The target is the protein archease.

Target sequence: MTYKYLEHEADVGILAIGKTLEEAFSEGAKAMFNVMVDIEGVGAKKEVGIKCKAKDIPALFVEWLNELINKRDVEEMFFSEFKVSVKKNEGYELTGKAIGEKINLDIHQVKTEVKAATYSGLKFEEKNKKYYLQCVLDI

Starting minibinder sequence: QSVAEAEVEYDGDFVEIRNERRRFIVSFADFDEDEEEILEIVRFMFPDFSDEEAREMVKRILERRRRRQ

In silico complex, binder last:
Amino acid sequence: MTYKYLEHEADVGILAIGKTLEEAFSEGAKAMFNVMVDIEGVGAKKEVGIKCKAKDIPALFVEWLNELINKRDVEEMFFSEFKVSVKKNEGYELTGKAIGEKINLDIHQVKTEVKAATYSGLKFEEKNKKYYLQCVLDI
Amino acid sequence: QSVAEAEVEYDGDFVEIRNERRRFIVSFADFDEDEEEILEIVRFMFPDFSDEEAREMVKRILERRRRRQ
Repeated sequence: MTYKYLEHEADVGILAIGKTLEEAFSEGAKAMFNVMVDIEGVGAKKEVGIKCKAKDIPALFVEWLNELINKRDVEEMFFSEFKVSVKKNEGYELTGKAIGEKINLDIHQVKTEVKAATYSGLKFEEKNKKYYLQCVLDI
Repeated sequence: QSVAEAEVEYDGDFVEIRNERRRFIVSFADFDEDEEEILEIVRFMFPDFSDEEAREMVKRILERRRRRQ
């Protein structure tokens, strides 16, 4: 008898790439939401404010994604568009907007639940005028 | 994990690269990236690939993108 209990892989990683840091953050959010829902089916109808801070850019990326998960739960929304502004003080502060709509399971094609963004596989590079941000999602 | 075991699929504007243990969703801010830019991405994701393995992965990504267009 053969069982597949060991086949997975609980891991889904995202890699976000942008010509600016803010674009990379926005692309990371889009990738994460496309893991949990078909993001093309999420209308950009209502805006939610996002604020977070961290000591460095990789940590800020994780905080950004986790705050979006929190807003998904609190507002009962999926998001499909993102605006990001990052300001450096002693650490980093992010002010952003997530744009989406109320979750409606008759319309939204739900895929894999994302419980958290993690520090696993967390990687940041600034190379050849691009920003690379990667992390692993807890699903 | 070798390049031979990896699968590439597009999901809308995202590229999914998958092997036995992991799945990566790659989001590009600009989908008109050329072969050398895609190679940089592949080297970032798979630093242990040989040059030959990396270029093979680039070919797979480009082939899948062409089929979608």

Every structure and binding outcome here is a computed prediction, and none has been tested by experiment.

We begin with p.Phe24Met in the binder's third strand and p.Met45Ile in its first helix, and the design is predicted to bind better. Phe24 rested on the target's Gly13 and Gln134; Met24 keeps these and also reaches Ile14 and Leu15, perhaps because a flexible chain settles onto the sheet more easily than a ring. Ile45 takes over the packing on target Leu15. Both swaps go forward as the current lead.

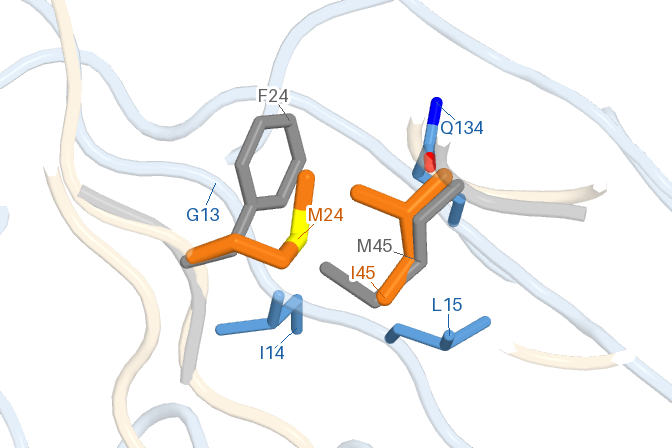
The swaps p.Phe24Met and p.Met45Ile by target Gly13, Ile14, Leu15 and Gln134, with old side chains gray, new ones orange and target residues blue. Here and below, any dashes link polar atoms that lie close in one sampled model; the text follows the consensus of the predictions, so the two can differ.

Round two brings p.Ser27Lys and p.Ala29Leu, and predicted affinity decreases. Lys27 gains a salt bridge with the target's Glu27, but the backbone hydrogen bonds from Ser27 to target Leu15 and Ile17 disappear, as does the one from Ala29 to Ile17. Leu29 offers packing instead, apparently too little to replace the strand pairing.

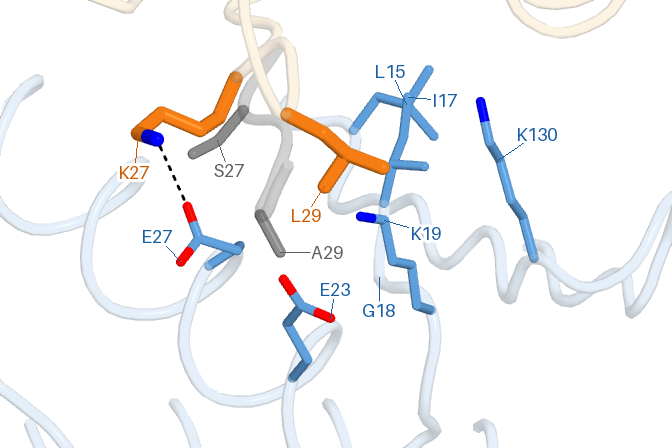
The swaps p.Ser27Lys and p.Ala29Leu near target Leu15, Ile17, Lys19 and Glu27.

Next, p.Ser27Asn with p.Glu37Gln is predicted to weaken binding. Asn27 still bonds to the target's Leu15 and Glu27, but binder residues 27 to 29 lose their hold on Ile17. In the helix, neutral Gln37 only leans on target Lys130, where glutamate made a salt bridge. Either loss could matter.

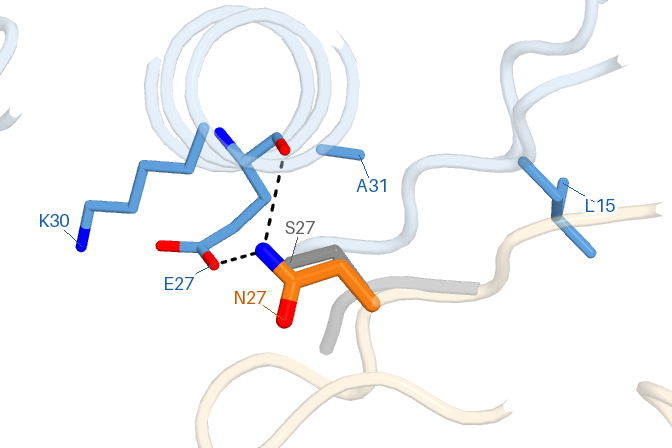
The swap p.Ser27Asn near target Leu15 and Glu27.

With p.Asp11Glu and p.Phe14Tyr, in the binder's first and second strands, the design is predicted to bind worse. The longer Glu11 keeps the salt bridge to target Lys111 but drops the hydrogen bond to Asn34. Tyr14 still lies on the target's Lys30, Ala31 and Asn34, yet no longer meets Ile39.

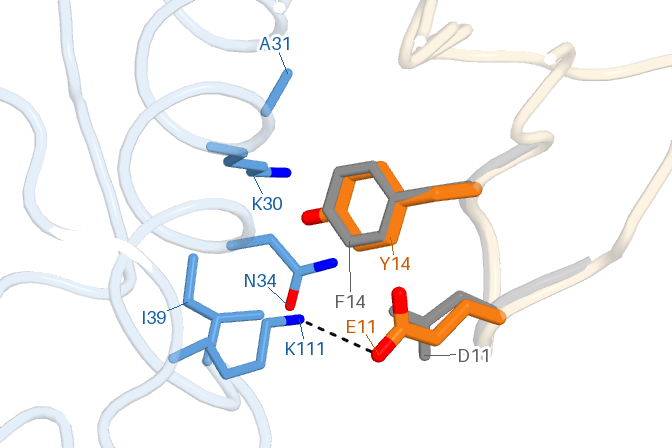
The swaps p.Asp11Glu and p.Phe14Tyr by target Lys30, Ala31, Asn34, Ile39 and Lys111.

Round five combines p.Arg23Lys and p.Ile41Lys, and predicted affinity decreases sharply. Arg23 paired its backbone with the target's Asp11 and Gly13, and Ile41 sat against Ile17. The new complex cannot be placed reliably, so its contacts are unknown. A charge on that hydrophobic patch is a plausible cause.

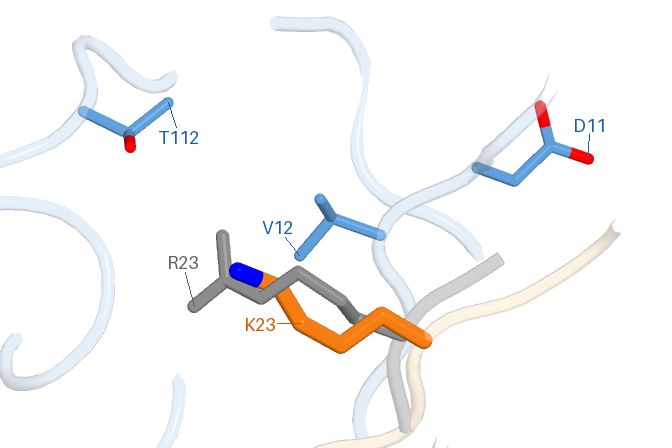
The swap p.Arg23Lys near target Asp11 and Val12.

Then come p.Arg21Trp and p.Arg23Ile, which leave predicted binding about the same. Loop residue 21 only grazes target Asp11, before and after. Ile23 loses the backbone pairing with Asp11 and Gly13, a loss that the outcome does not reflect. We keep the current lead.

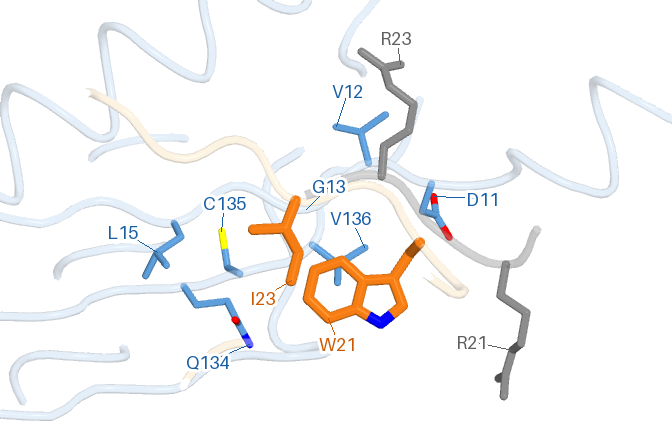
The swaps p.Arg21Trp and p.Arg23Ile near target Asp11, Val12 and Gly13, with the old binder laid onto the new pose.

The pair p.Phe14Val and p.Glu20Asp is predicted to bind worse. Of the target surface that Phe14 covered, valine reaches only Asn34, probably because it is too short. Asp20, in a loop, also gives up a hydrogen bond involving the backbone with target His8.

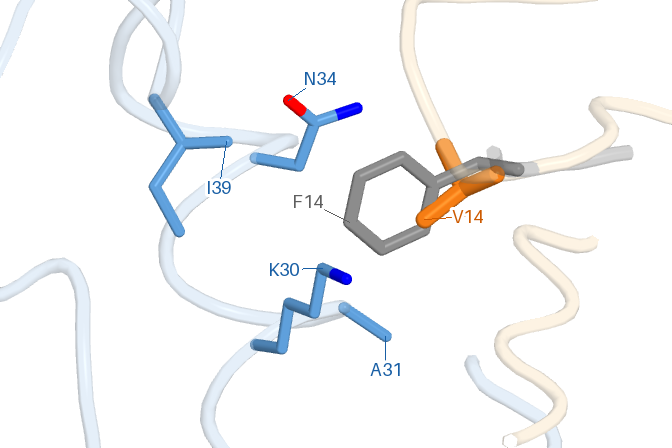
The swap p.Phe14Val by target Lys30, Ala31, Asn34 and Ile39.

In round eight, p.Arg23Met and p.Ser27Asn are predicted to weaken binding. Met23 reproduces the contacts of arginine. Asn27 keeps a hydrogen bond to the target's Glu27 but unpairs from Leu15 and Ile17, and binder Phe28 and Ala29 leave Ile17 too. That pattern casts suspicion on the asparagine.

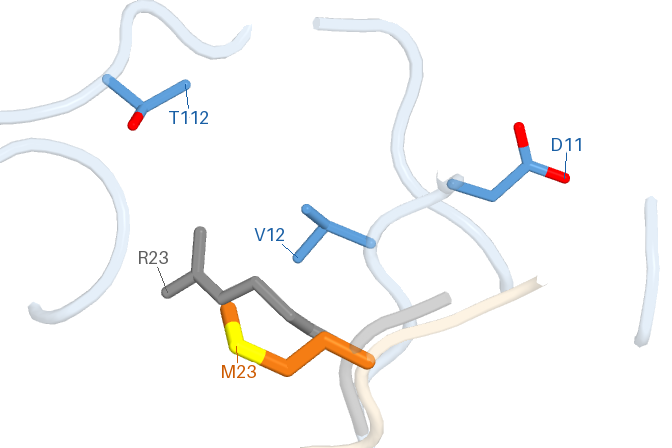
The swap p.Arg23Met near target Asp11 and Val12.

Predicted affinity hardly moves with p.Arg21Glu and p.Glu40Leu. Glu21 gains a backbone hydrogen bond with target Asp11, while Leu40, in the helix, trades a hydrogen bond to Asn128 for packing against it. The changes may offset each other, and neither is kept.

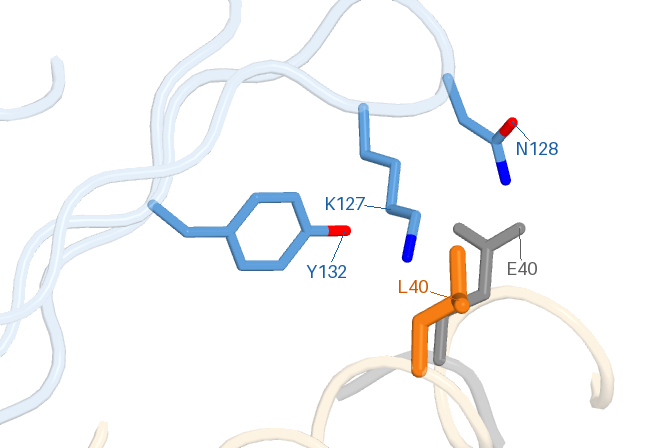
The swap p.Glu40Leu near target Lys127, Asn128 and Tyr132.

Round ten introduces p.Arg23Tyr and p.Val26Trp, and the result is predicted to bind worse. Tyr23 preserves the old contacts, and Trp26 rests on target Leu15 as valine did. But binder Met24 slips off Ile14 and Ala29 loses its bond to Ile17, which suggests that the added bulk disturbs the strand.

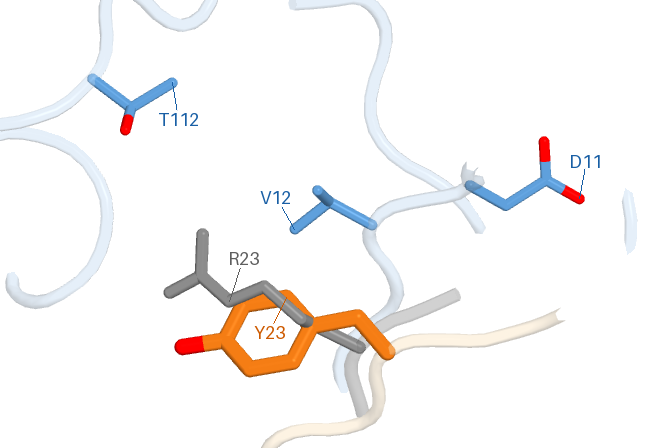
The swap p.Arg23Tyr near target Asp11 and Val12.

Now p.Arg23Ile is joined by p.Asp30Gly, and predicted affinity increases. Ile23 no longer packs on target Val12 but this time keeps the pairing with Asp11 and Gly13; its branched side chain generally suits a strand. Gly30, in a loop, exchanges a salt bridge with target Lys19 for a hydrogen bond through the backbone. The contacts alone do not explain the gain, and both swaps enter the current lead.

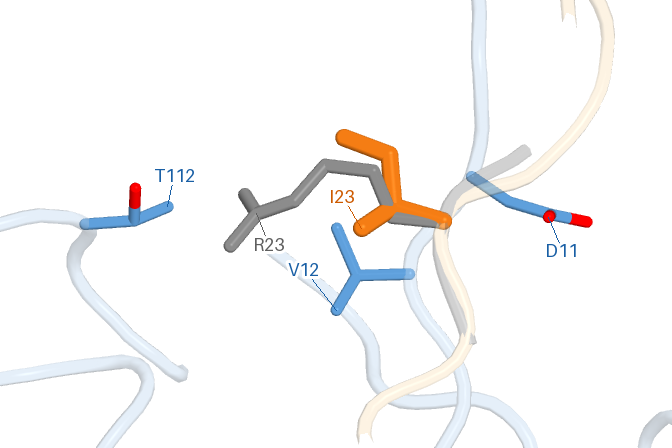
The swap p.Arg23Ile near target Asp11 and Val12.

Making p.Met24Tyr and p.Ile45Val is predicted to weaken binding greatly. Tyr24 retains target Gln134 but lets go of Gly13, Ile14 and Leu15, and the shorter Val45 scarcely reaches Leu15. Both swaps thin the cover over the same hydrophobic spot.

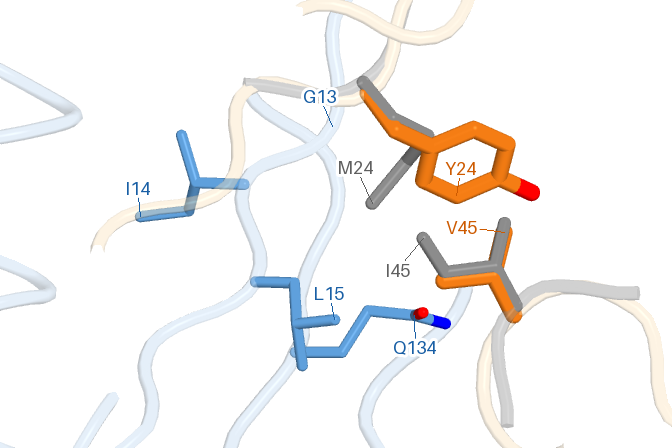
The swaps p.Met24Tyr and p.Ile45Val by target Gly13, Ile14, Leu15 and Gln134.

For p.Phe14Leu with p.Glu20Asp, predicted affinity decreases. Leucine holds the target's Ala31 and Asn34 but misses Lys30 and Ile39. Residue 20 merely brushes target Ala10 in either form, so the loss of the broad ring is the likelier cause.

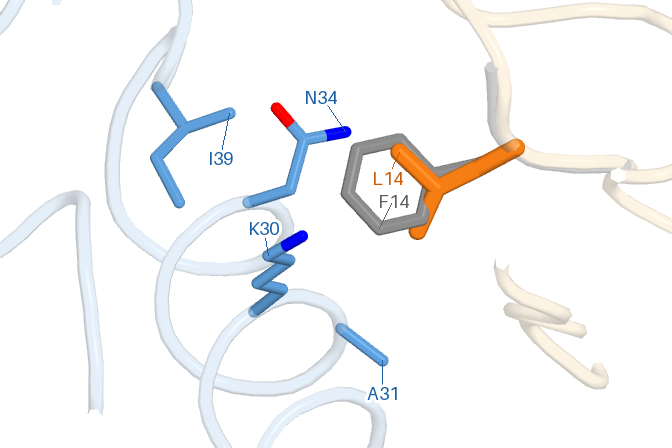
The swap p.Phe14Leu by target Lys30, Ala31, Asn34 and Ile39.

Round fourteen pairs p.Met24Tyr with p.Glu37Trp, and the design is predicted to bind far worse. Trp37 adds packing on target Ile17 and Lys130, but Tyr24 has only glancing contact with Gly13 and Gln134. Tyrosine has now lost methionine's footing alongside different partners, suggesting that its rigid, polar-tipped ring fits poorly.

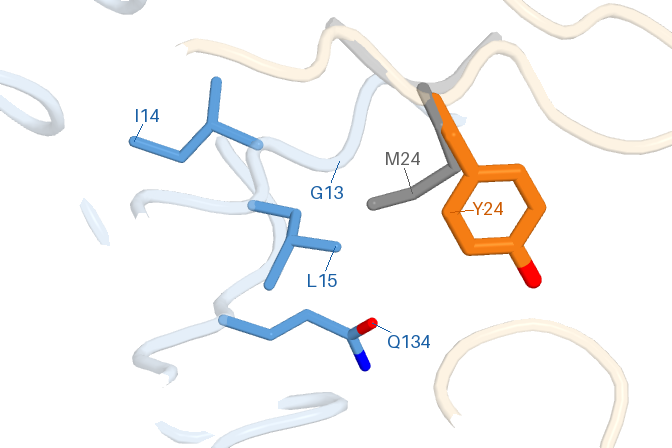
The swap p.Met24Tyr by target Gly13, Ile14, Leu15 and Gln134.

Together, p.Phe31Leu and p.Met57Leu are predicted to strengthen binding. Loop residue Phe31 had no lasting contact, whereas Leu31 settles against target Lys19, whose long aliphatic stem can suit a leucine. Residue 57, in the second helix, stays off the target, so any effect there is presumably indirect. Both join the current lead.

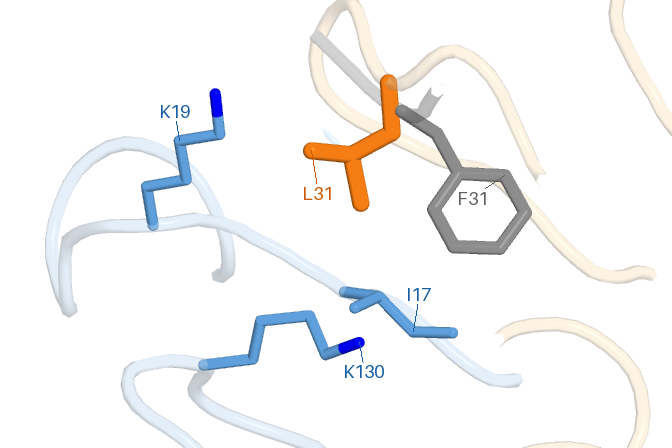
The swap p.Phe31Leu near target Ile17, Lys19 and Lys130.

With p.Ser27Thr and p.Phe28Thr, the design is predicted to bind better. Thr27 stays paired with target Leu15, adds packing on Ala16 and hydrogen-bonds to the backbone of Ile17, replacing serine's backbone pairing there. It loses the hydrogen bond to the target's Glu27, and binder residues 28 and 29 release Ile17. Unlike lysine and asparagine, threonine keeps position 27 bonded to Ile17, which may be what counts. The current lead takes both swaps.

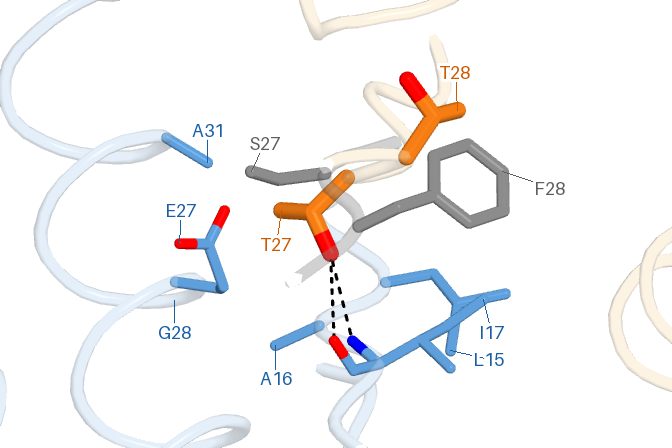
The swaps p.Ser27Thr and p.Phe28Thr by target Leu15, Ala16, Ile17 and Glu27.

Predicted affinity decreases steeply with p.Val26Tyr and p.Ile45His. Tyr26 remains on target Leu15, but His45 abandons it for a hydrogen bond to Gln134, and binder Thr27 comes off Ala16. A polar bond seems a poor substitute for hydrophobic cover here, though the bulk at 26 may share the blame.

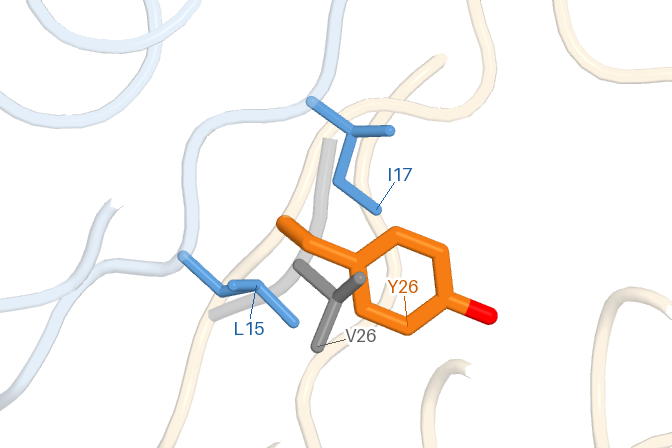
The swap p.Val26Tyr near target Leu15 and Ile17.

Round eighteen tries p.Arg18Glu and p.Arg21His, with essentially no change in predicted binding. Glu18, in the second strand, finds a new hydrogen bond to target His8, and His21 keeps the backbone bond that Arg21 now makes with Asp11. This edge appears tolerant, and the current lead stands.

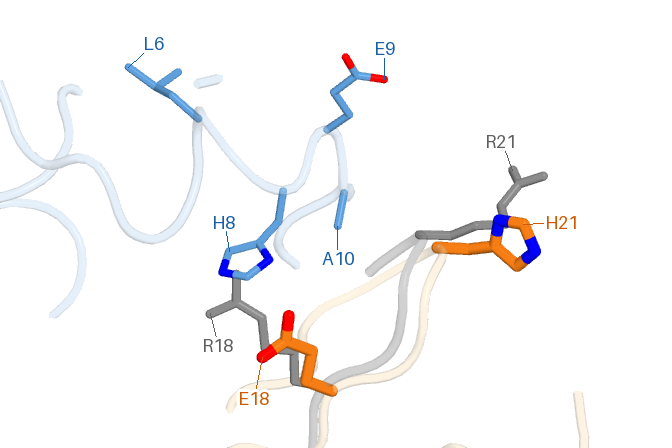
The swaps p.Arg18Glu and p.Arg21His near target Leu6, His8, Glu9 and Ala10.

The combination of p.Arg21Met and p.Ile25Met is predicted to bind much worse. Both residues keep their backbone bonds, and Met25 even adds packing on target Ala31 and Val35. However, binder Gly30 loses target Lys19, and binder Asp11 comes close to the like-charged target Asp38. The longer side chain at 25 may shift the binder, since position 21 has tolerated other swaps.

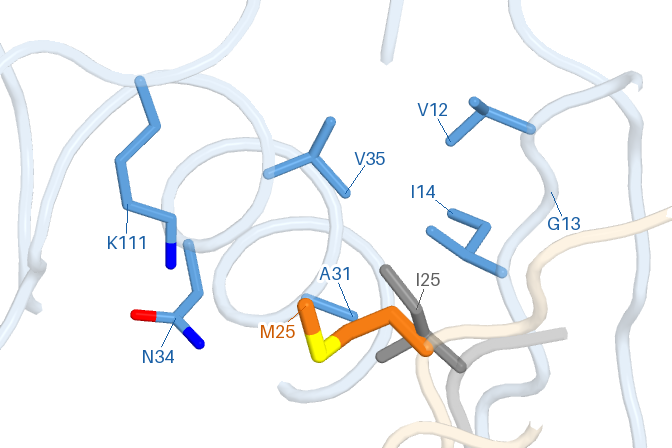
The swap p.Ile25Met by target Gly13, Ile14, Ala31 and Val35.

The best design overall comes from round sixteen and is predicted to bind far better than the start. It carries p.Arg23Ile, p.Phe24Met, p.Ser27Thr, p.Phe28Thr, p.Asp30Gly, p.Phe31Leu, p.Met45Ile and p.Met57Leu.

Final sequence: QSVAEAEVEYDGDFVEIRNERRIMIVTTAGLDEDEEEILEIVRFIFPDFSDEEARELVKRILERRRRRQ

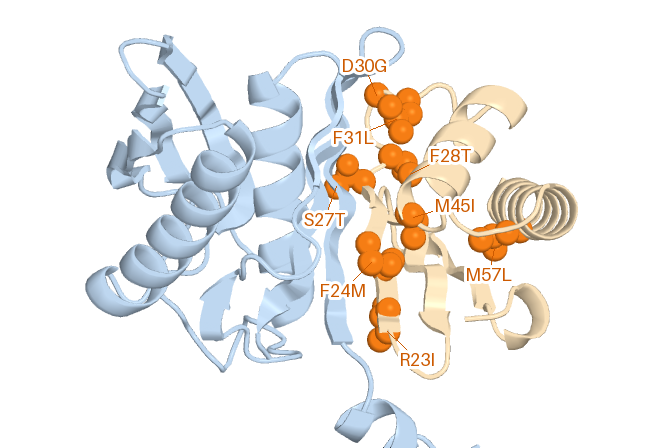
The whole final complex, with the target pale blue, the binder pale orange and side chains that differ from the start as orange spheres.

So what does archease want? Swaps came in pairs, so single preferences remain inferences. The predictions favor a binder strand whose backbone pairs with the target from Asp11 through Leu15, with compact, branched residues at binder positions 23, 25, 26 and 27, and threonine at 27 reaching target Ile17. Beside it, they favor flexible methionine at 24 and hydrophobic helix residues: Ile41 on target Ile17, Ile45 on Leu15, and Phe44, never varied, spanning Leu15, Lys123, Glu125, Tyr132 and Gln134.

At the edges, the favored design places Phe14 on the target's Lys30, Ala31 and Asn34, its own Asp11 by target Asn34 and Lys111, and Gly30 and Leu31 near target Lys19 and Ile17. Binder positions 18, 21 and 40 look forgiving. The predictions argue against smaller side chains at 14, tyrosine at 24, methionine at 25, large rings at 26, lysine or asparagine at 27, a charge at 41, and shorter or polar residues at 45.